# A nanobody against the helices and loops of SdhE

The surface covered by this nanobody combined helices and loops of SdhE, a bacterial FAD assembly factor. It ran from a patch bearing a histidine and a tyrosine, across a short loop, to a partly hydrophobic helix face and the C-terminal tail. All structures and binding outcomes described here were computed by a model, and none was measured in an experiment.

Target sequence: MSELPQIPQPIPPADEPRETQIKRLYMRSIRRGIKEMDVILMDYADSKLREMTDGELVTYDALLAENDHDLYQWITGQVETPPTFLDMISEISAHMLKDGGVLTGN

Starting nanobody sequence: QVQLQESGGGLVQPGGSLRLSCAASGFNPNILIMSWVRQAPGEGREWVSFIGLIVGTTYYADSVKGRFTIARDNVKNTLYLLMDSLKSDDTAVYYCAKLEEPEEFSVEFYWGQGTQVTVSS

A model of the two together, with the target as the first chain:
Amino acid sequence: MSELPQIPQPIPPADEPRETQIKRLYMRSIRRGIKEMDVILMDYADSKLREMTDGELVTYDALLAENDHDLYQWITGQVETPPTFLDMISEISAHMLKDGGVLTGN
Amino acid sequence: QVQLQESGGGLVQPGGSLRLSCAASGFNPNILIMSWVRQAPGEGREWVSFIGLIVGTTYYADSVKGRFTIARDNVKNTLYLLMDSLKSDDTAVYYCAKLEEPEEFSVEFYWGQGTQVTVSS
Repeated sequence: MSELPQIPQPIPPADEPRETQIKRLYMRSIRRGIKEMDVILMDYADSKLREMTDGELVTYDALLAENDHDLYQWITGQVETPPTFLDMISEISAHMLKDGGVLTGN
Repeated sequence: QVQLQESGGGLVQPGGSLRLSCAASGFNPNILIMSWVRQAPGEGREWVSFIGLIVGTTYYADSVKGRFTIARDNVKNTLYLLMDSLKSDDTAVYYCAKLEEPEEFSVEFYWGQGTQVTVSS
């Protein structure tokens, strides 16, 4: 029985400077396959990315490697969020919900 | 047209309790998240709590965790915020909000009119 192939992961340089990491993650935040994800993640990254700890940047990097459809479903509460991402997804959701100005209604 | 109507605000002493209600009109299967957001005078908006309606998971801002409880009455389609151990810092206008998905991958966000909560000794 052959091994299942691993999902490709972004592999940053071993000594990637923090500023380069932030710029790379920002570009990945705003270039998604779903328009709503572009809007949600750009808004979040504009506000939070530069304030993240090194550990949070690692978690965010891993989160951005996930499928856009899964991210959308987690952020909008349609599917249970994996424990690894629970805190970060809840923060993204809270940010989206707080800043209703980018989403209109009534 | 107002789709959300908050009520239950008022004047209360520190340490007191209030229950806010938010009535969502009609039968609406598209609602994904309901939320409470507050705004104190001269401050920006602060997210308070949300509940995901499909999974049922509740979330709270650190500033209210352990004191506030978000709950939904599935029959009446009414969102509640049960506020205990109120502090002067909780003084704000409280808004109910909802996130809907009327079409796949298209979300809409709605606010209510707000209800004033004042905590004063």

Residues were numbered sequentially along each chain, without an antibody numbering scheme. Each round made one or more replacements in the binder and compared the variant with the reference, the best design up to that point. The starting nanobody was the first reference.

## CDR3 and CDR2 along the target's helices

Round 1 combined two CDR3 replacements, L to I at position 99 and Y to L at position 110. Binder L99 had rested on target T76, and binder Y110 on G105 and N106 of the target's tail. Computed binding went down sharply. The model could not place this variant with confidence, so its contacts offered no explanation, and neither replacement could be blamed alone.

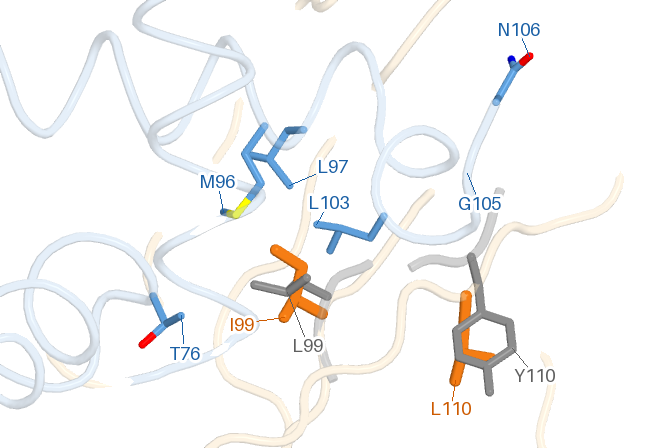
L to I at position 99 and Y to L at position 110, with old side chains in gray, new ones in orange and target residues, including T76, G105 and N106, in blue. Dashes in these pictures mark polar contacts in a single prediction; the text counts only contacts that most of the models share.

Round 2 changed G to K at position 52 in CDR2, where the glycine had made no lasting contact with the target. The modelled interaction got stronger, and K52 was carried forward. The lysine hydrogen-bonded to the backbone of target W74 and I75 and to target S93, while lying against T76 and G77. Binder V55 also gained contact with target G77, although binder E101 lost its hydrogen bond to target Q78. The long side chain probably filled an empty space and brought its amino group to available oxygen atoms.

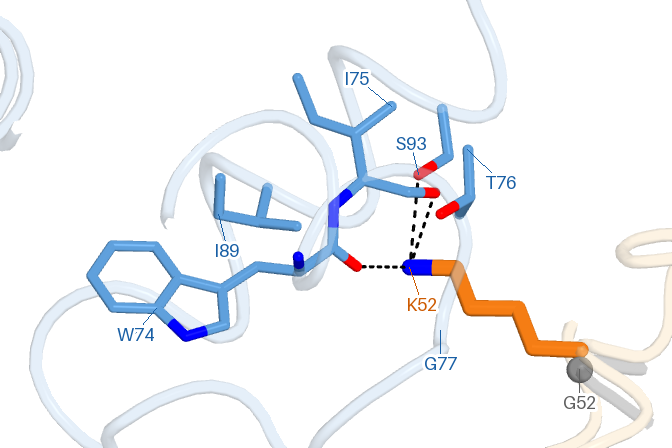
G to K at position 52, with target W74, I75, T76, G77 and S93.

In round 3 the replacement was F to W at position 109, a CDR3 residue that had lain against target M96 and L97. Predicted affinity was much lower. The tryptophan kept target L97 but exchanged M96 for L103, and binder S106 came to touch target E36. The larger ring may have fitted only by shifting the loop.

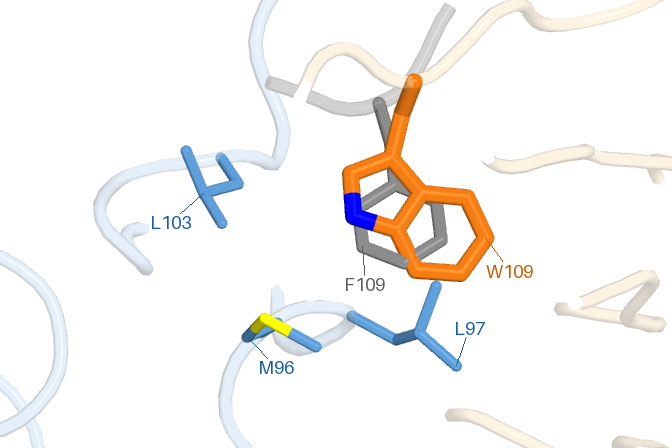
F to W at position 109, beside target M96, L97 and L103.

Round 4 tried F to I at position 105, also in CDR3, whose ring had touched target I34, H69 and Y72. Computed binding hardly moved, and the reference stayed. Isoleucine held on to target I34 and Y72 and met E36 in place of H69, suggesting that an aliphatic side chain could cover enough of this patch.

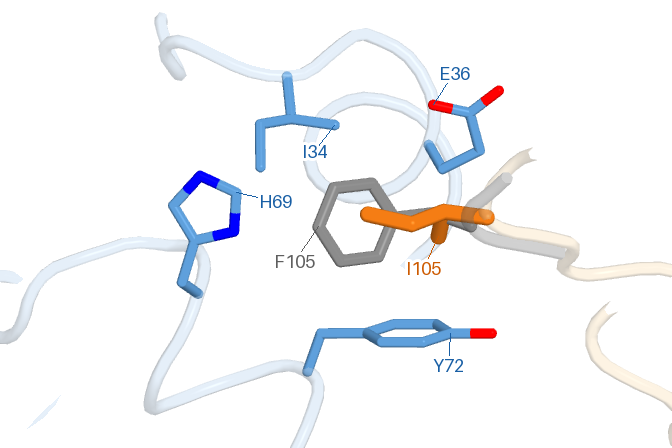
F to I at position 105, with target I34, E36, H69 and Y72.

Round 5 changed K to R at position 52. The lysine had bonded to target W74, I75 and S93 and leaned on T76 and G77. This replacement was computed to be strongly unfavorable. Arginine kept the same hydrogen-bond partners but no longer sat against target T76 and G77. Since both side chains carry a positive charge, the likely problem was the shape of the broad, flat guanidinium group.

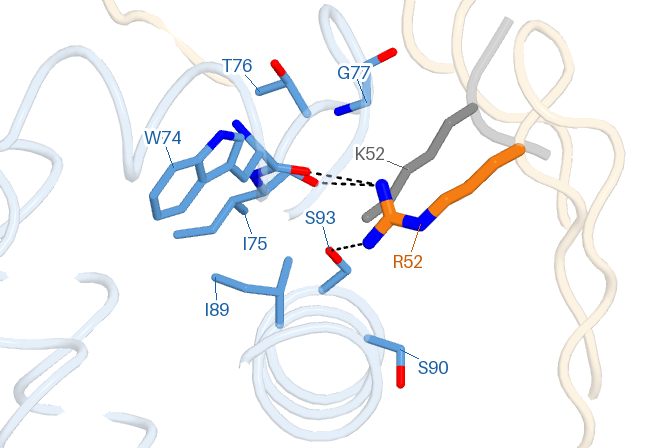
K to R at position 52, with target W74 through G77 and S93.

Round 6 paired V to T at position 55 in CDR2 with F to M at position 109. The valine had covered target G77, V79 and E80, and the phenylalanine target M96 and L97. The modelled interaction became far weaker. Threonine retained only target E80, while methionine touched target L97 and G100. Added contacts from binder E101 and W111 did not compensate. A polar hydroxyl may have suited the target loop poorly, or the ring may have been missed, but the pairing left this open.

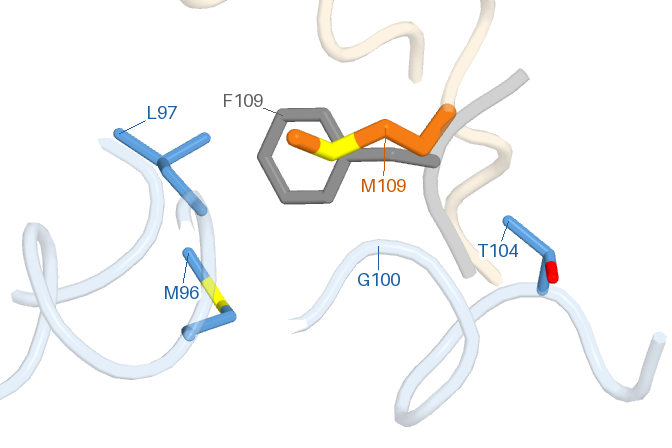
F to M at position 109, with target M96, L97, G100 and T104.

## CDR3 between target E36, Y72 and the tail

Round 7 changed V to L at position 107 in CDR3, where the valine had touched only target I40 in the reference. Predicted affinity was higher, and L107 joined K52 in the new reference. The leucine settled against target E36, Y72 and T76, and its backbone formed a hydrogen bond to E36. Its extra reach probably let it bridge these parts of the surface.

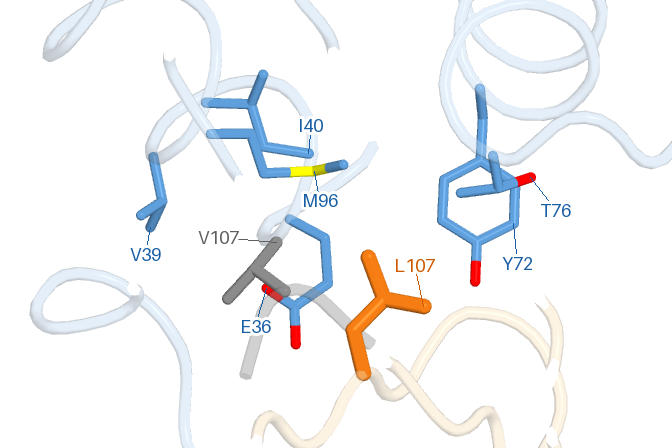
V to L at position 107, among target E36, I40, Y72 and T76.

Round 8 tested F to H at position 109. In the new reference, the phenylalanine had contacted target L97, G100 and L103 and made a backbone-to-backbone hydrogen bond with T104. The replacement was computed to be roughly neutral and was not kept. Histidine retained only target L97 and G100, while binder W111 picked up target K98. A smaller, more polar ring was apparently adequate here.

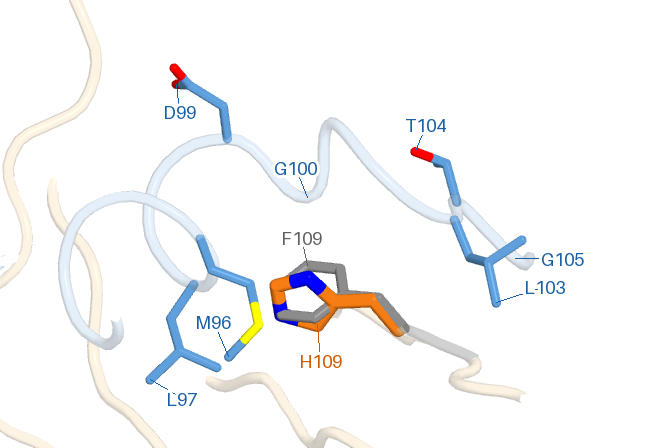
F to H at position 109, with target L97, G100, L103 and T104.

Round 9 joined L to Q at position 32 in CDR1 with F to V at position 105. The leucine had rested on target T76 and Q78. The phenylalanine had covered target I34, H69 and Y72, with a hydrogen bond from its backbone to Y72. Computed binding fell steeply. Glutamine only grazed the leucine's former partners, and valine reached just target Y72. Thinner hydrophobic contact at either site or both was the probable cause, despite a salt bridge gained between binder R45 and target D99 and a hydrogen bond between binder E101 and target Q78.

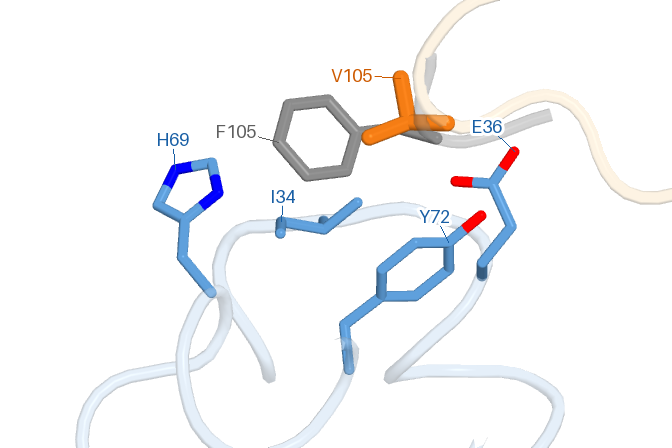
F to V at position 105, with target I34, E36, H69 and Y72.

In round 10 the replacement was E to P at position 104, a CDR3 residue that had merely brushed target H69. Predicted affinity was about the same, so the reference stood. Proline made no persistent contact, and the backbone hydrogen bond from binder L107 to target E36 disappeared. Neither that bond nor the glutamate seemed essential.

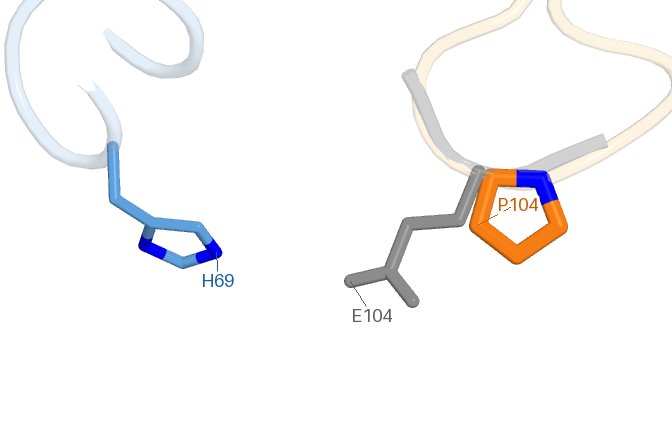
E to P at position 104, shown with target H69.

## The helix face around target S93 and L97

Round 11 combined K to Q at position 52 with F to L at position 109. The lysine had bonded to target W74 and S93 and touched G77, while the phenylalanine had met target L97, G100, L103 and T104. The modelled interaction was essentially unchanged, and the pair was not adopted. Glutamine kept only the contact with target G77, and leucine lay on target L97 and L103. The lost hydrogen bonds left this result unexplained, although opposing effects of the two replacements could have cancelled.

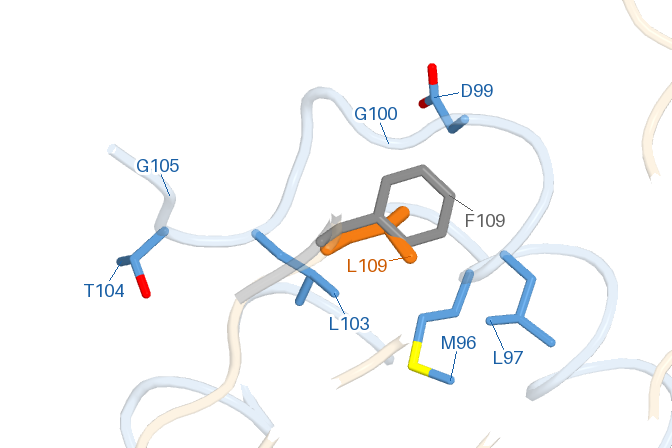
F to L at position 109, with target L97, G100, L103 and T104.

Round 12 changed I to Y at position 33 in CDR1, which had sat against target T76 and L97. Computed binding went down. Tyrosine touched target M96 instead, and its neighbors rearranged. Binder S35, W47 and K52 gained contacts, whereas binder L99, L107 and F109 lost theirs with target M96, E36 and G100, respectively. The bulky ring probably crowded CDR3 out of position.

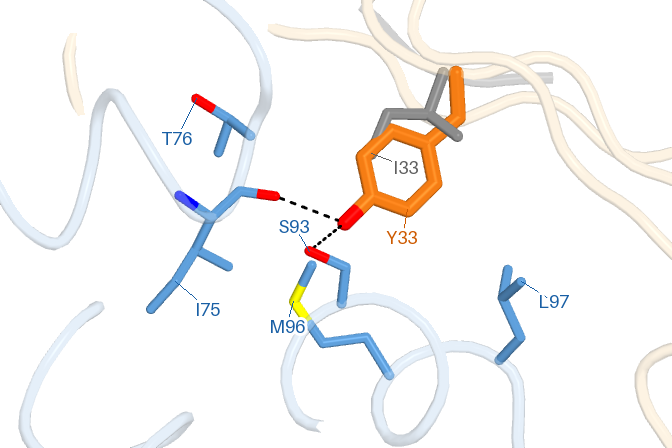
I to Y at position 33, with target T76, S93, M96 and L97.

Round 13 made adjacent CDR3 replacements, E to R at position 108 and F to L at position 109. The glutamate had leaned on target T104, and the phenylalanine had bonded to that residue's backbone while touching target L97, G100 and L103. The pair was computed to be favorable, and both entered the reference. Arginine only skimmed target E36, L103 and G105. Leucine stayed on target L97 and formed backbone-to-backbone hydrogen bonds with L103 and G105, and binder W111 gained target K98. Closer pairing with the tail may have helped, as may a positive charge near acidic target E36, but neither replacement was tested alone.

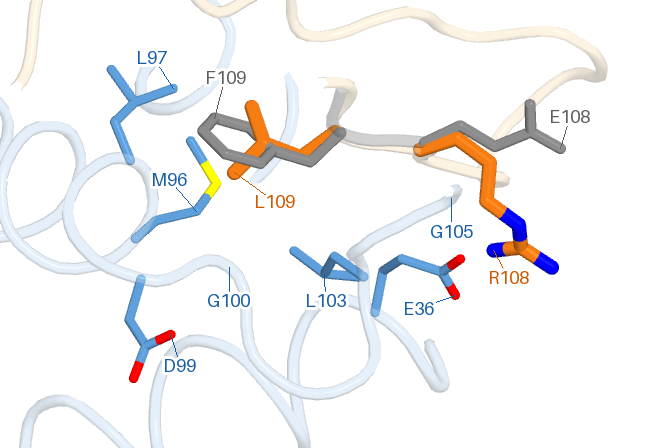
E to R at position 108 and F to L at position 109, with target E36, L97, L103 and G105.

Round 14 coupled K to V at position 52 with L to F at position 109. The lysine had engaged target W74, G77 and S93, and the leucine target L97, L103 and G105. Predicted affinity was far lower. Valine touched only target G77, phenylalanine lay on target L97 and G100, and both positions lost their hydrogen bonds. Binder V55 also left the target loop, although binder L99 and E101 gained contacts. Loosening at both sites plausibly contributed, in unknown proportions.

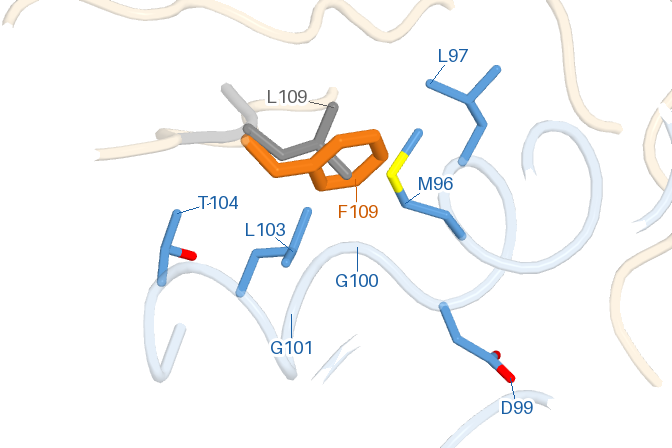
L to F at position 109, with target L97, G100 and L103.

## The patch formed by target I34, E36, H69 and Y72

Round 15 changed L to E at position 107. The leucine had nestled against target E36, Y72 and T76, with its backbone bonded to E36. The modelled interaction got much weaker. Glutamate made only glancing contact with target I40 and M96, and binder F105 lost its hold on target I34, H69 and Y72. A carboxylate is costly to bury and may also have been repelled by target E36, dislodging this stretch of CDR3.

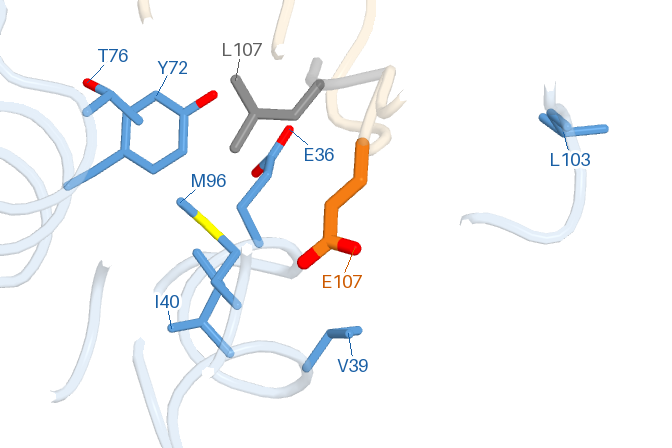
L to E at position 107, among target E36, I40, Y72, T76 and M96.

Round 16 paired L to I at position 53 in CDR2 with F to H at position 105. The leucine had lacked a stable target contact, while the phenylalanine had covered target I34, H69 and Y72. Computed binding stayed about level, and neither replacement was retained. Isoleucine likewise found no steady partner, and histidine kept target I34 and Y72, which seemed to be enough.

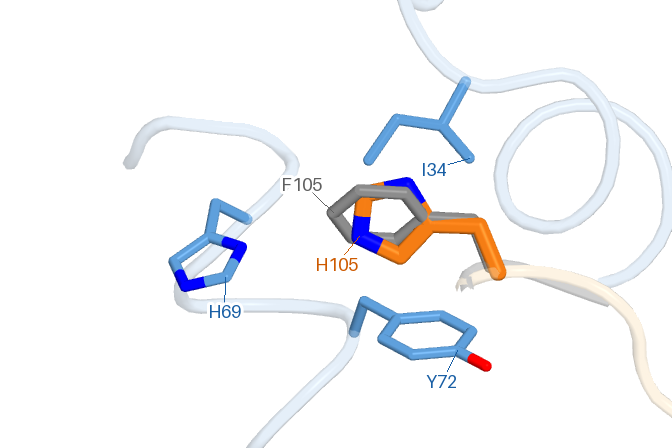
F to H at position 105, beside target I34, H69 and Y72.

Round 17 tried F to Y at position 105, again starting from a ring that touched target I34, H69 and Y72. Predicted affinity showed no clear change, and the phenylalanine stayed. Tyrosine preserved those contacts and added a hydrogen bond to target H69 and another from its backbone to target Y72. The new bonds may only have repaid the cost of removing water from the polar groups.

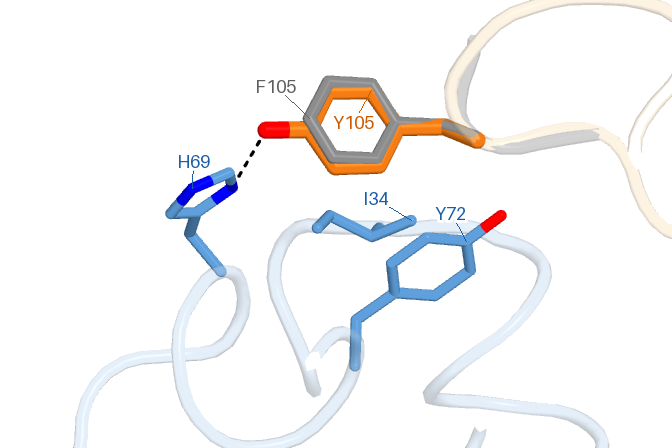
F to Y at position 105, beside target I34, H69 and Y72.

## The interface as a whole

The best design was the variant from round 13, whose predicted affinity was much higher than that of the start and whose interface was modelled with confidence. It carried G to K at position 52, V to L at position 107, E to R at position 108 and F to L at position 109.

Final nanobody sequence: QVQLQESGGGLVQPGGSLRLSCAASGFNPNILIMSWVRQAPGEGREWVSFIKLIVGTTYYADSVKGRFTIARDNVKNTLYLLMDSLKSDDTAVYYCAKLEEPEEFSLRLYWGQGTQVTVSS

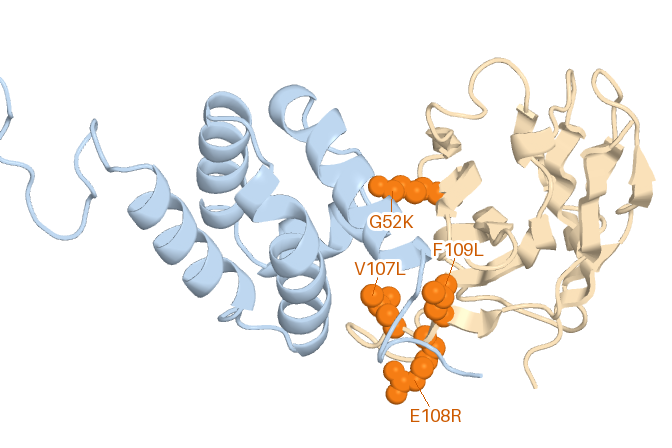
The whole final complex, with the target in pale blue, the binder in pale orange and side chains that differ from the start as orange spheres.

The predictions favored a broad, mostly hydrophobic interface with a few well-placed hydrogen bonds. The clearest preferences were lysine at binder position 52, reaching target S93 and the W74 backbone, and leucine at position 107, against target E36, Y72 and T76. Binder R108 and L109 were favored as a pair, with the leucine on target L97 and its backbone bonded to the tail. Binder position 105 accepted F, I, H or Y, all of which reached both target I34 and Y72. Binder I33 was preferred over tyrosine, while L32, V55, L99 and Y110 looked worth keeping, though only on the evidence of paired replacements.

The predictions disfavored extra bulk at binder positions 33 and 109, arginine at position 52 and a negative charge at position 107. On this surface, they favored side chains that fitted their own site and left neighboring contacts in place.